Engineer: The target is a CSD domain-containing protein from an Acidobacteriota bacterium, possibly just one domain of it. The binder is a nanobody, and both chains are numbered sequentially.

Target: MKDSGFVKALKDMNLRYPEGKITNFFPEKGYGFITNQKGEKIFFFLPEVDTMGCRIEDIRKGMRVGYDVSLTAKGRRISRMKILSEH

Starting nanobody: QVQLVESGGGLVQAGGSLRLSCAASGFSVSGSKSRWYRQAPGKEREWVAAILGARAYTYYADSVKGRFTISRDNAKNTVYLQMNSLKPEDTAVYYCNVKHFLGRYSSADYWGQGTQVTVSA

This is the structural model for those sequences.
């Protein structure tokens, strides 16, 4: 048998992704910011970000999120976010 | 069976207008995230416009603001792009994209086949 237990443990450790909070949210303007644990603000643009099944109506300032970042022509942006909890 | 079908493209002179349609079947566009993209020869695909959520918030790329209008007709299950004051640089294949929310933490992206828009000088 292969090292499936060891591989699963490594995948569990690697399932963690950067976490932050939605600190600014302006749905009428189509953008917001996630502030990570280092205090860095990272822009998200509602037309482009993948909210992973979370509807725009369910997004609120203060939500904790896991996120991915990509480099776009306009700089670093949140590419995906997963809502972890409210507050 | 899920399907998105774009239509309304064609050849038009600069300054003219076209209305693109994106008709959905197999799911409802109501409350969805619907977007238009375009791709010109030799260029990367770019986002053009979006209409989001039940409140139908609309957003536009700077290059098309004031000239293009995105809209959604929930009764016809169709998303539109009204393109006015067309310029040769608007020449591209236009693609409709709709993200359908399947439940909390679940969604699917659907794309149409594209429709050609050609704007002559």
């Amino acid at each position: 048998m292969k090292d499936s237990g060891f591989v699963k443990a490594l995948k569990d450790m690697n399932l963690r992704y950067p976490e932050g909070k939605i600190t600014n949210f302006f749905p009428e303007k189509g953008y917001g910011f996630i502030t990570n644990q280092k205090g860095e603000k990272i822009f998200f643009f509602l037309p482009e970000v993948d909210t992973m099944g979370c509807r725009i109506e369910d997004i609120r300032k203060g939500m904790r999120v896991g996120y991915d970042v990509s480099l776009t022509a306009k700089g670093r942006r949140i590419s995906r976010m997963k809502i972890l909890s409210e507050h | 069976q899920v399907q998105l079908v774009e239509s309304g493209g064609g050849l038009v002179q600069a300054g003219g207008s076209l209305r693109l349609s994106c008709a959905a079947s197999g799911f409802s566009v109501s409350g969805s995230k619907s977007r238009w993209y375009r791709q010109a020869p030799g260029k990367e695909r770019e986002w053009v416009a979006a209409i989001l959520g039940a409140r139908a918030y609309t957003y536009y790329a700077d290059s098309v603001k004031g000239r293009f209008t995105i809209s959604r007709d929930n009764a016809k299950n169709t998303v539109y792009l009204q393109m006015n004051s067309l310029k040769p640089e608007d020449t591209a294949v236009y693609y409709c994209n709709v993200k359908h929310f399947l439940g909390r933490y679940s969604s699917a992206d659907y794309w149409g086949q594209g429709t050609q828009v050609t704007v002559s000088a």

Where do they meet?

Analyst: Mainly along target Pro27 to Gly30 and Phe45 to Glu57, where nonpolar side chains lie beside exposed backbone. None of these binders has been made or assayed; all structures and outcomes are predictions. Each variant is compared with the template, the best design so far.

Engineer: Is complex formation favoured by changing binder phenylalanine 101 to tryptophan, glycine 103 to leucine and serine 106 to threonine?

Analyst: Strongly disfavoured, in the prediction. In CDR3, Phe101 originally rests against target Gly53 and Arg55, while the other two graze that loop. Added bulk may crowd it, but the variant cannot be placed reliably.

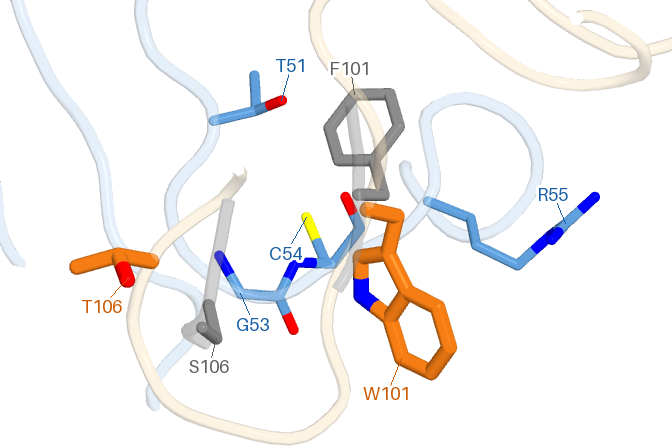
Phenylalanine 101 to tryptophan and serine 106 to threonine, old side chains gray and new orange, near target Gly53 and Arg55 in blue. Each close-up shows one of several predicted models, with close polar atoms joined by dashes; the text counts only contacts that most of the models share.

Engineer: True or false: alanine 54 to valine with serine 107 to asparagine costs binding.

Analyst: True, predicted binding falls. Val54 adds packing on target Glu57 and Asn107 bonds to target Thr51's backbone, but binder Lys33 and Tyr57 lose packing, which may outweigh those gains.

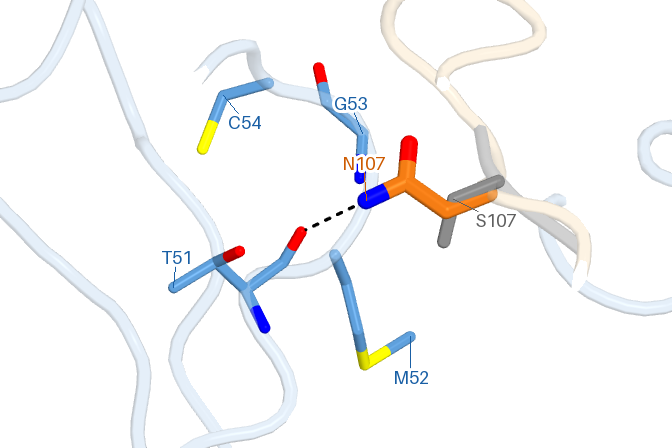
Serine 107 to asparagine near target Thr51, with the old binder overlaid on the new pose.

Engineer: Do arginine 55 to glycine and tyrosine 105 to glycine make a better or worse binder?

Analyst: Neither; it is predicted to stay comparable. Binder position 55 hardly engages either way. Tyr105's contacts with target Lys82 and Ile83 disappear, so they seem dispensable.

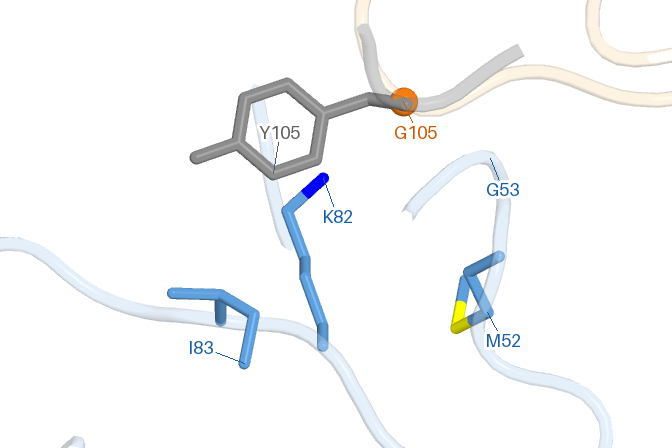
Tyrosine 105 to glycine, with target Lys82 and Ile83.

Engineer: Is binding enhanced by lysine 33 to aspartate, leucine 52 to aspartate and leucine 102 to proline?

Analyst: No, modelled binding is diminished. Position 33 trades backbone partners around target Pro47 for Ile56, and 102 stays uninvolved. Asp52 loses leucine's contact with target Leu46 and brings negative charge near Glu57, a plausible penalty.

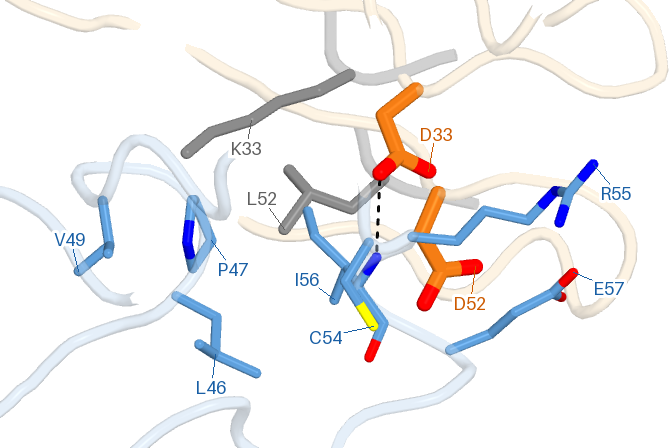
Lysine 33 to aspartate and leucine 52 to aspartate, with target Leu46, Ile56 and Glu57.

Engineer: Do alanine 54 to serine and tyrosine 59 to threonine favour or disfavour the complex?

Analyst: Neither, as computed. Ser54 adds a hydrogen bond to target Glu57, while the short Thr59 loses tyrosine's packing and its bond to target Pro27. These may cancel.

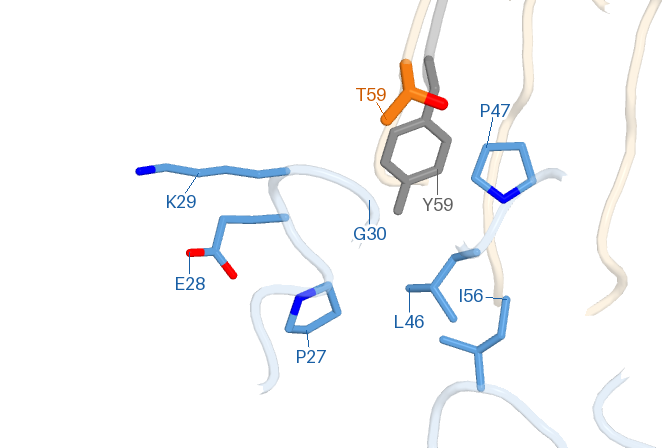
Tyrosine 59 to threonine, with target Pro27, Lys29 and Pro47.

Engineer: True or false: leucine 52 to tryptophan with glycine 103 to glutamine weakens binding.

Analyst: True, by prediction. Trp52 keeps leucine's partners and reaches target Arg55, and Gln103 remains peripheral, but binder Lys99 loses its salt bridge to target Asp50. The large ring may shift the fit.

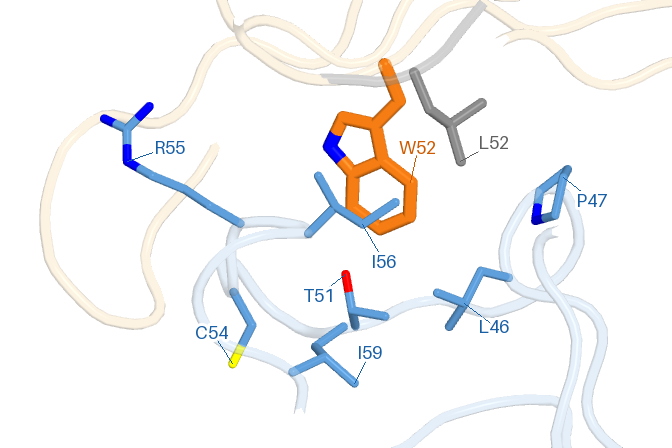
Leucine 52 to tryptophan, with target Leu46, Arg55 and Ile56.

Engineer: Is the binder better or worse with leucine 52 to phenylalanine and tyrosine 105 to glycine?

Analyst: Better in the prediction, so this becomes the template. In CDR2, Phe52 covers target Pro47 as well as Leu46 and Ile56, and binder Arg35 gains a bond to target Val49's backbone. Removing Tyr105 is part of an earlier neutral variant, so I suspect the phenyl ring's fit on this nonpolar patch, though it is not isolated.

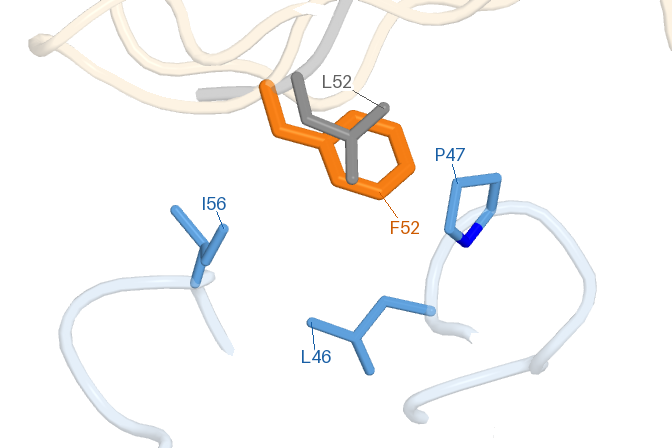
Leucine 52 to phenylalanine, with target Leu46, Pro47 and Ile56.

Engineer: Do phenylalanine 101 to methionine and serine 107 to leucine enhance binding?

Analyst: No, expected binding drops sharply. Met101 loses the ring's contact with target Cys54, and Leu107 finds no lasting partner. These small changes do not fully explain the drop.

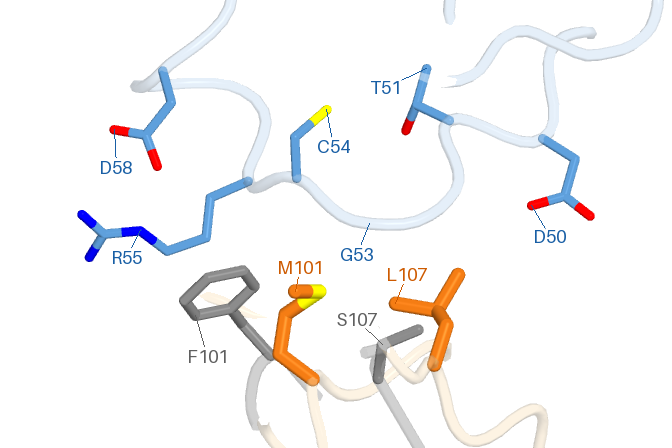
Phenylalanine 101 to methionine and serine 107 to leucine, with target Gly53, Cys54 and Arg55.

Engineer: Is the complex favoured by tyrosine 57 to glutamine and arginine 104 to asparagine?

Analyst: Heavily disfavoured, with no dependable predicted placement. Tyr57 lies against target Pro27, Glu28 and Ile56, whereas Arg104 has no stable contact, so replacing the ring with a polar chain is the likelier cause.

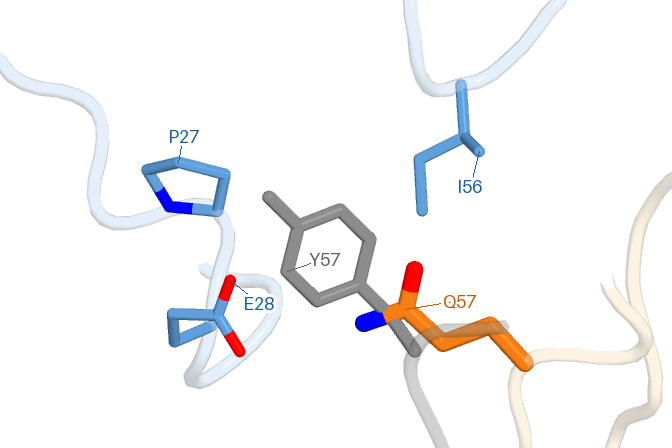
Tyrosine 57 to glutamine, with target Pro27, Glu28 and Ile56.

Engineer: True or false: lysine 33 to aspartate with phenylalanine 101 to tyrosine costs binding.

Analyst: False; it gains predicted binding and becomes the template. Asp33 gives up lysine's bonds to target Thr51 and Cys54, while Tyr101 keeps the ring packing and bonds to that cysteine's backbone. Either substitution could be responsible.

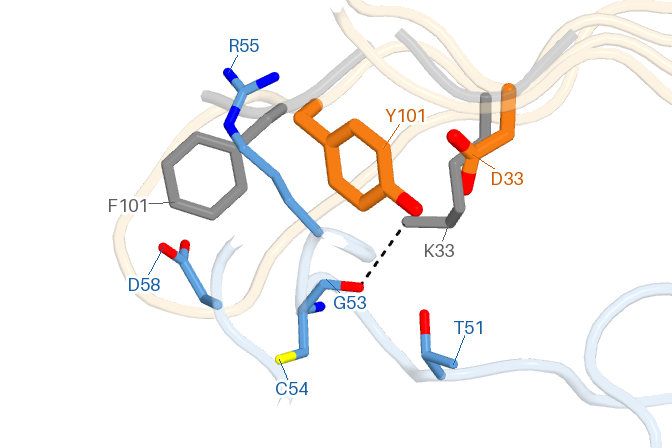
Phenylalanine 101 to tyrosine and lysine 33 to aspartate, with target Thr51, Cys54 and Arg55.

Engineer: Do tyrosine 101 to arginine and serine 106 to alanine improve or worsen the binder?

Analyst: Neither; computed binding is comparable. Arg101 keeps packing only on target Arg55, despite their like charges, and Ala106 stays marginal. New contacts from binder Asp33 to target Arg55 and Ile56 may compensate.

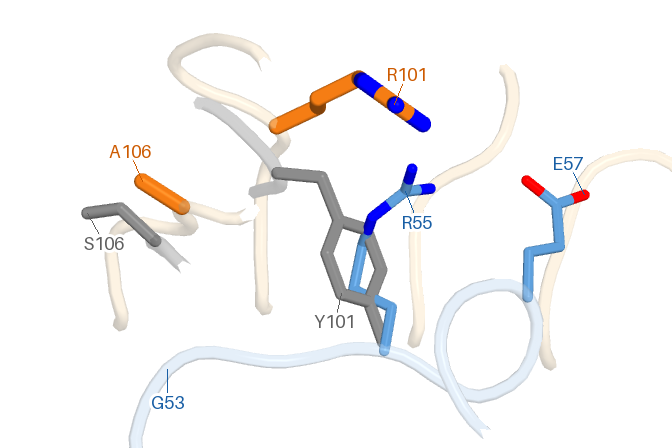
Tyrosine 101 to arginine and serine 106 to alanine near target Gly53 and Arg55, with the old binder overlaid on the new pose.

Engineer: Is binding enhanced by arginine 35 to leucine and tyrosine 59 to phenylalanine?

Analyst: No, it is predicted to diminish. In CDR1, Arg35 donates hydrogen bonds to the backbone of target Leu46, Pro47 and Val49, which leucine's side chain cannot do. Phe59 still packs but lacks the hydroxyl for target Pro27.

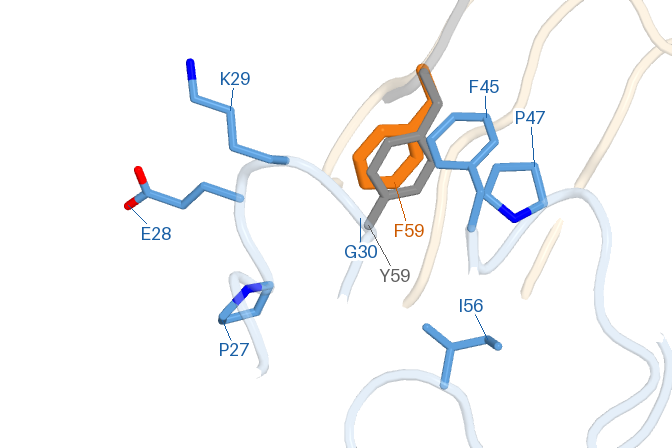
Tyrosine 59 to phenylalanine, with target Pro27, Phe45 and Pro47.

Engineer: Do arginine 35 to valine and glycine 53 to alanine favour complex formation?

Analyst: They strongly disfavour it in the model, leaving the docking uncertain. Valine cannot supply Arg35's hydrogen bonds either, and Ala53 may crowd target Ile56 and Glu57, which the glycine just brushes.

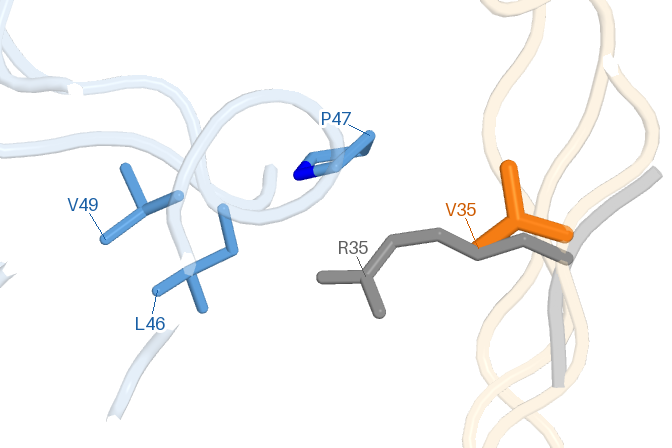
Arginine 35 to valine, with target Leu46, Pro47 and Val49.

Engineer: True or false: glycine 53 to histidine, tyrosine 57 to threonine and tyrosine 101 to leucine sacrifice binding.

Analyst: True, the predicted loss is large. Rings that rest on two separate target loops vanish while position 53 grows. Without a trustworthy structure, the blame cannot be divided.

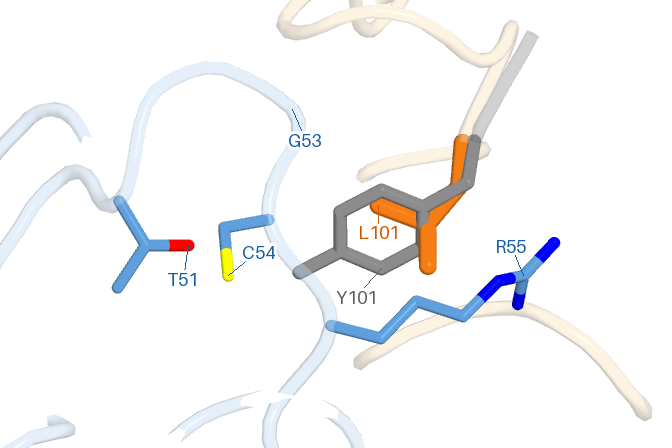
Tyrosine 101 to leucine near target Cys54 and Arg55, with the variant overlaid on the earlier pose.

Engineer: Better or worse with tyrosine 57 to histidine and tyrosine 59 to proline?

Analyst: Far worse, as modelled. His57 only skims the target, and Pro59 retains just target Pro47. Binder Phe52 and Ala54 also lose contacts, suggesting that proline disturbs CDR2 more widely.

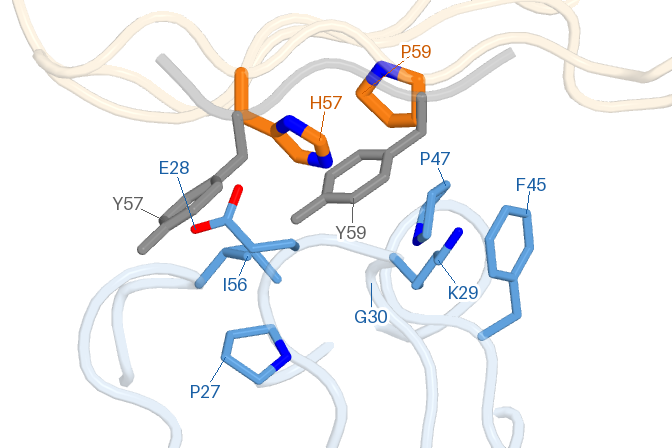
Tyrosine 59 to proline and tyrosine 57 to histidine, with target Pro27, Glu28 and Pro47.

Engineer: Do tyrosine 57 to leucine and tyrosine 59 to phenylalanine enhance binding?

Analyst: No, predicted binding is essentially unaltered. Leu57 makes little contact, but Phe59 still covers target Lys29, Gly30 and Pro47. The hydroxyl at 59 seems optional, which points to losing Arg35 as the problem in the earlier Phe59 variant.

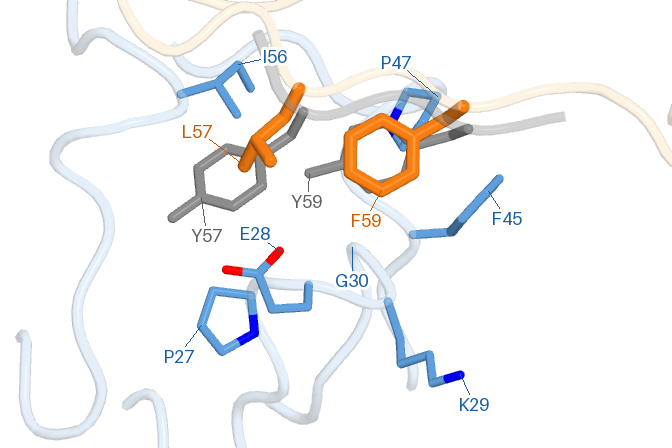
Tyrosine 59 to phenylalanine and tyrosine 57 to leucine, with target Pro27, Lys29 and Pro47.

Engineer: Is the complex favoured by glycine 53 to phenylalanine and serine 107 to threonine?

Analyst: Greatly disfavoured, by prediction. Thr107 gains packing on target Gly53, but binder Phe53 scarcely engages, and binder Tyr57, Lys99 and Tyr101 lose interactions. Bulk at binder position 53 may displace the interface.

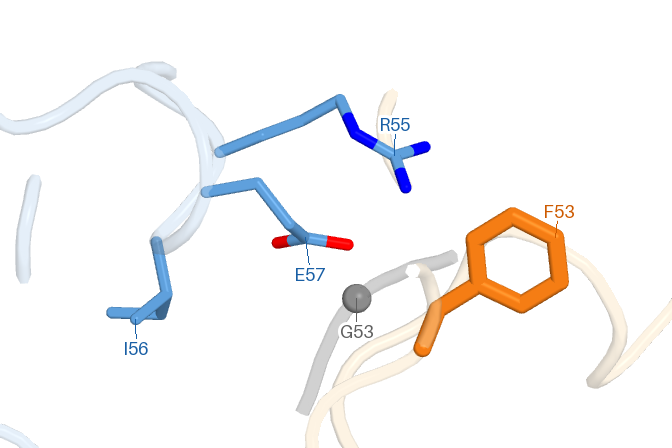
Glycine 53 to phenylalanine, with target Arg55, Ile56 and Glu57.

Engineer: True or false: tyrosine 101 to phenylalanine, serine 107 to alanine and aspartate 109 to threonine cost binding.

Analyst: False; computed binding improves, and all three are kept. Phe101 retains the packing without the bond to target Cys54, Ala107 stays marginal, and Thr109 has no steady partner. Binder Lys99 gains hydrogen bonds to target Thr51 and the Met52 backbone, so the benefit may be indirect.

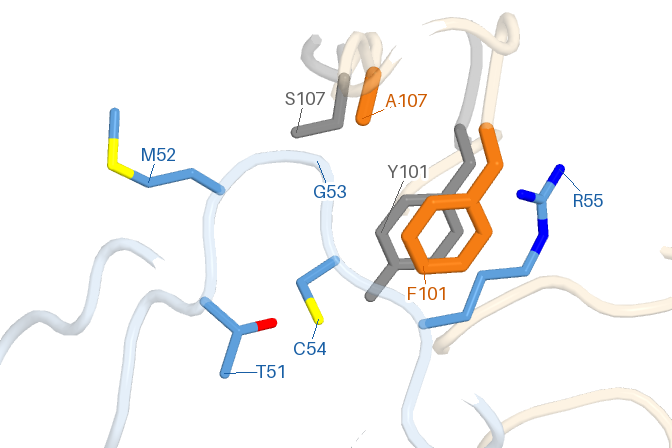
Tyrosine 101 to phenylalanine and serine 107 to alanine, with target Thr51 through Arg55.

Engineer: Which design is best overall?

Analyst: That one, predicted to bind far better than the start. It carries Asp33, Phe52, Gly105, Ala107 and Thr109, with Phe101 restored.

Final nanobody: QVQLVESGGGLVQAGGSLRLSCAASGFSVSGSDSRWYRQAPGKEREWVAAIFGARAYTYYADSVKGRFTISRDNAKNTVYLQMNSLKPEDTAVYYCNVKHFLGRGSAATYWGQGTQVTVSA

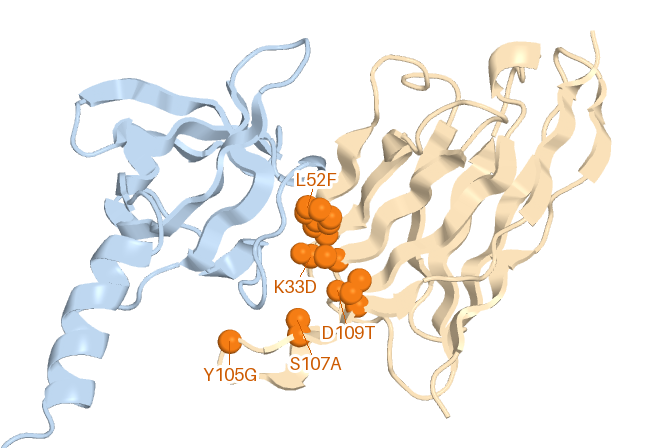
The final complex, target pale blue and binder pale orange, with side chains that differ from the start as orange spheres.

Engineer: What does this target want from a binder?

Analyst: The predictions favour arginine at 35 to bond with the backbone around target Pro47, which binder Trp47 and Ala50 pack against. They favour phenylalanine at 52 on the nonpolar patch, and phenylalanine or tyrosine at 59 and 101, although arginine at 101 is tolerated in one variant. Tyrosine suits 57, with leucine a possible substitute, and Lys99 supplies polar contacts.

Judging from combined substitutions, avoid nonpolar replacements at 35, aspartate or tryptophan at 52, anything larger than glycine at 53, smaller polar residues at 57, proline at 59, and tryptophan, methionine or leucine at 101.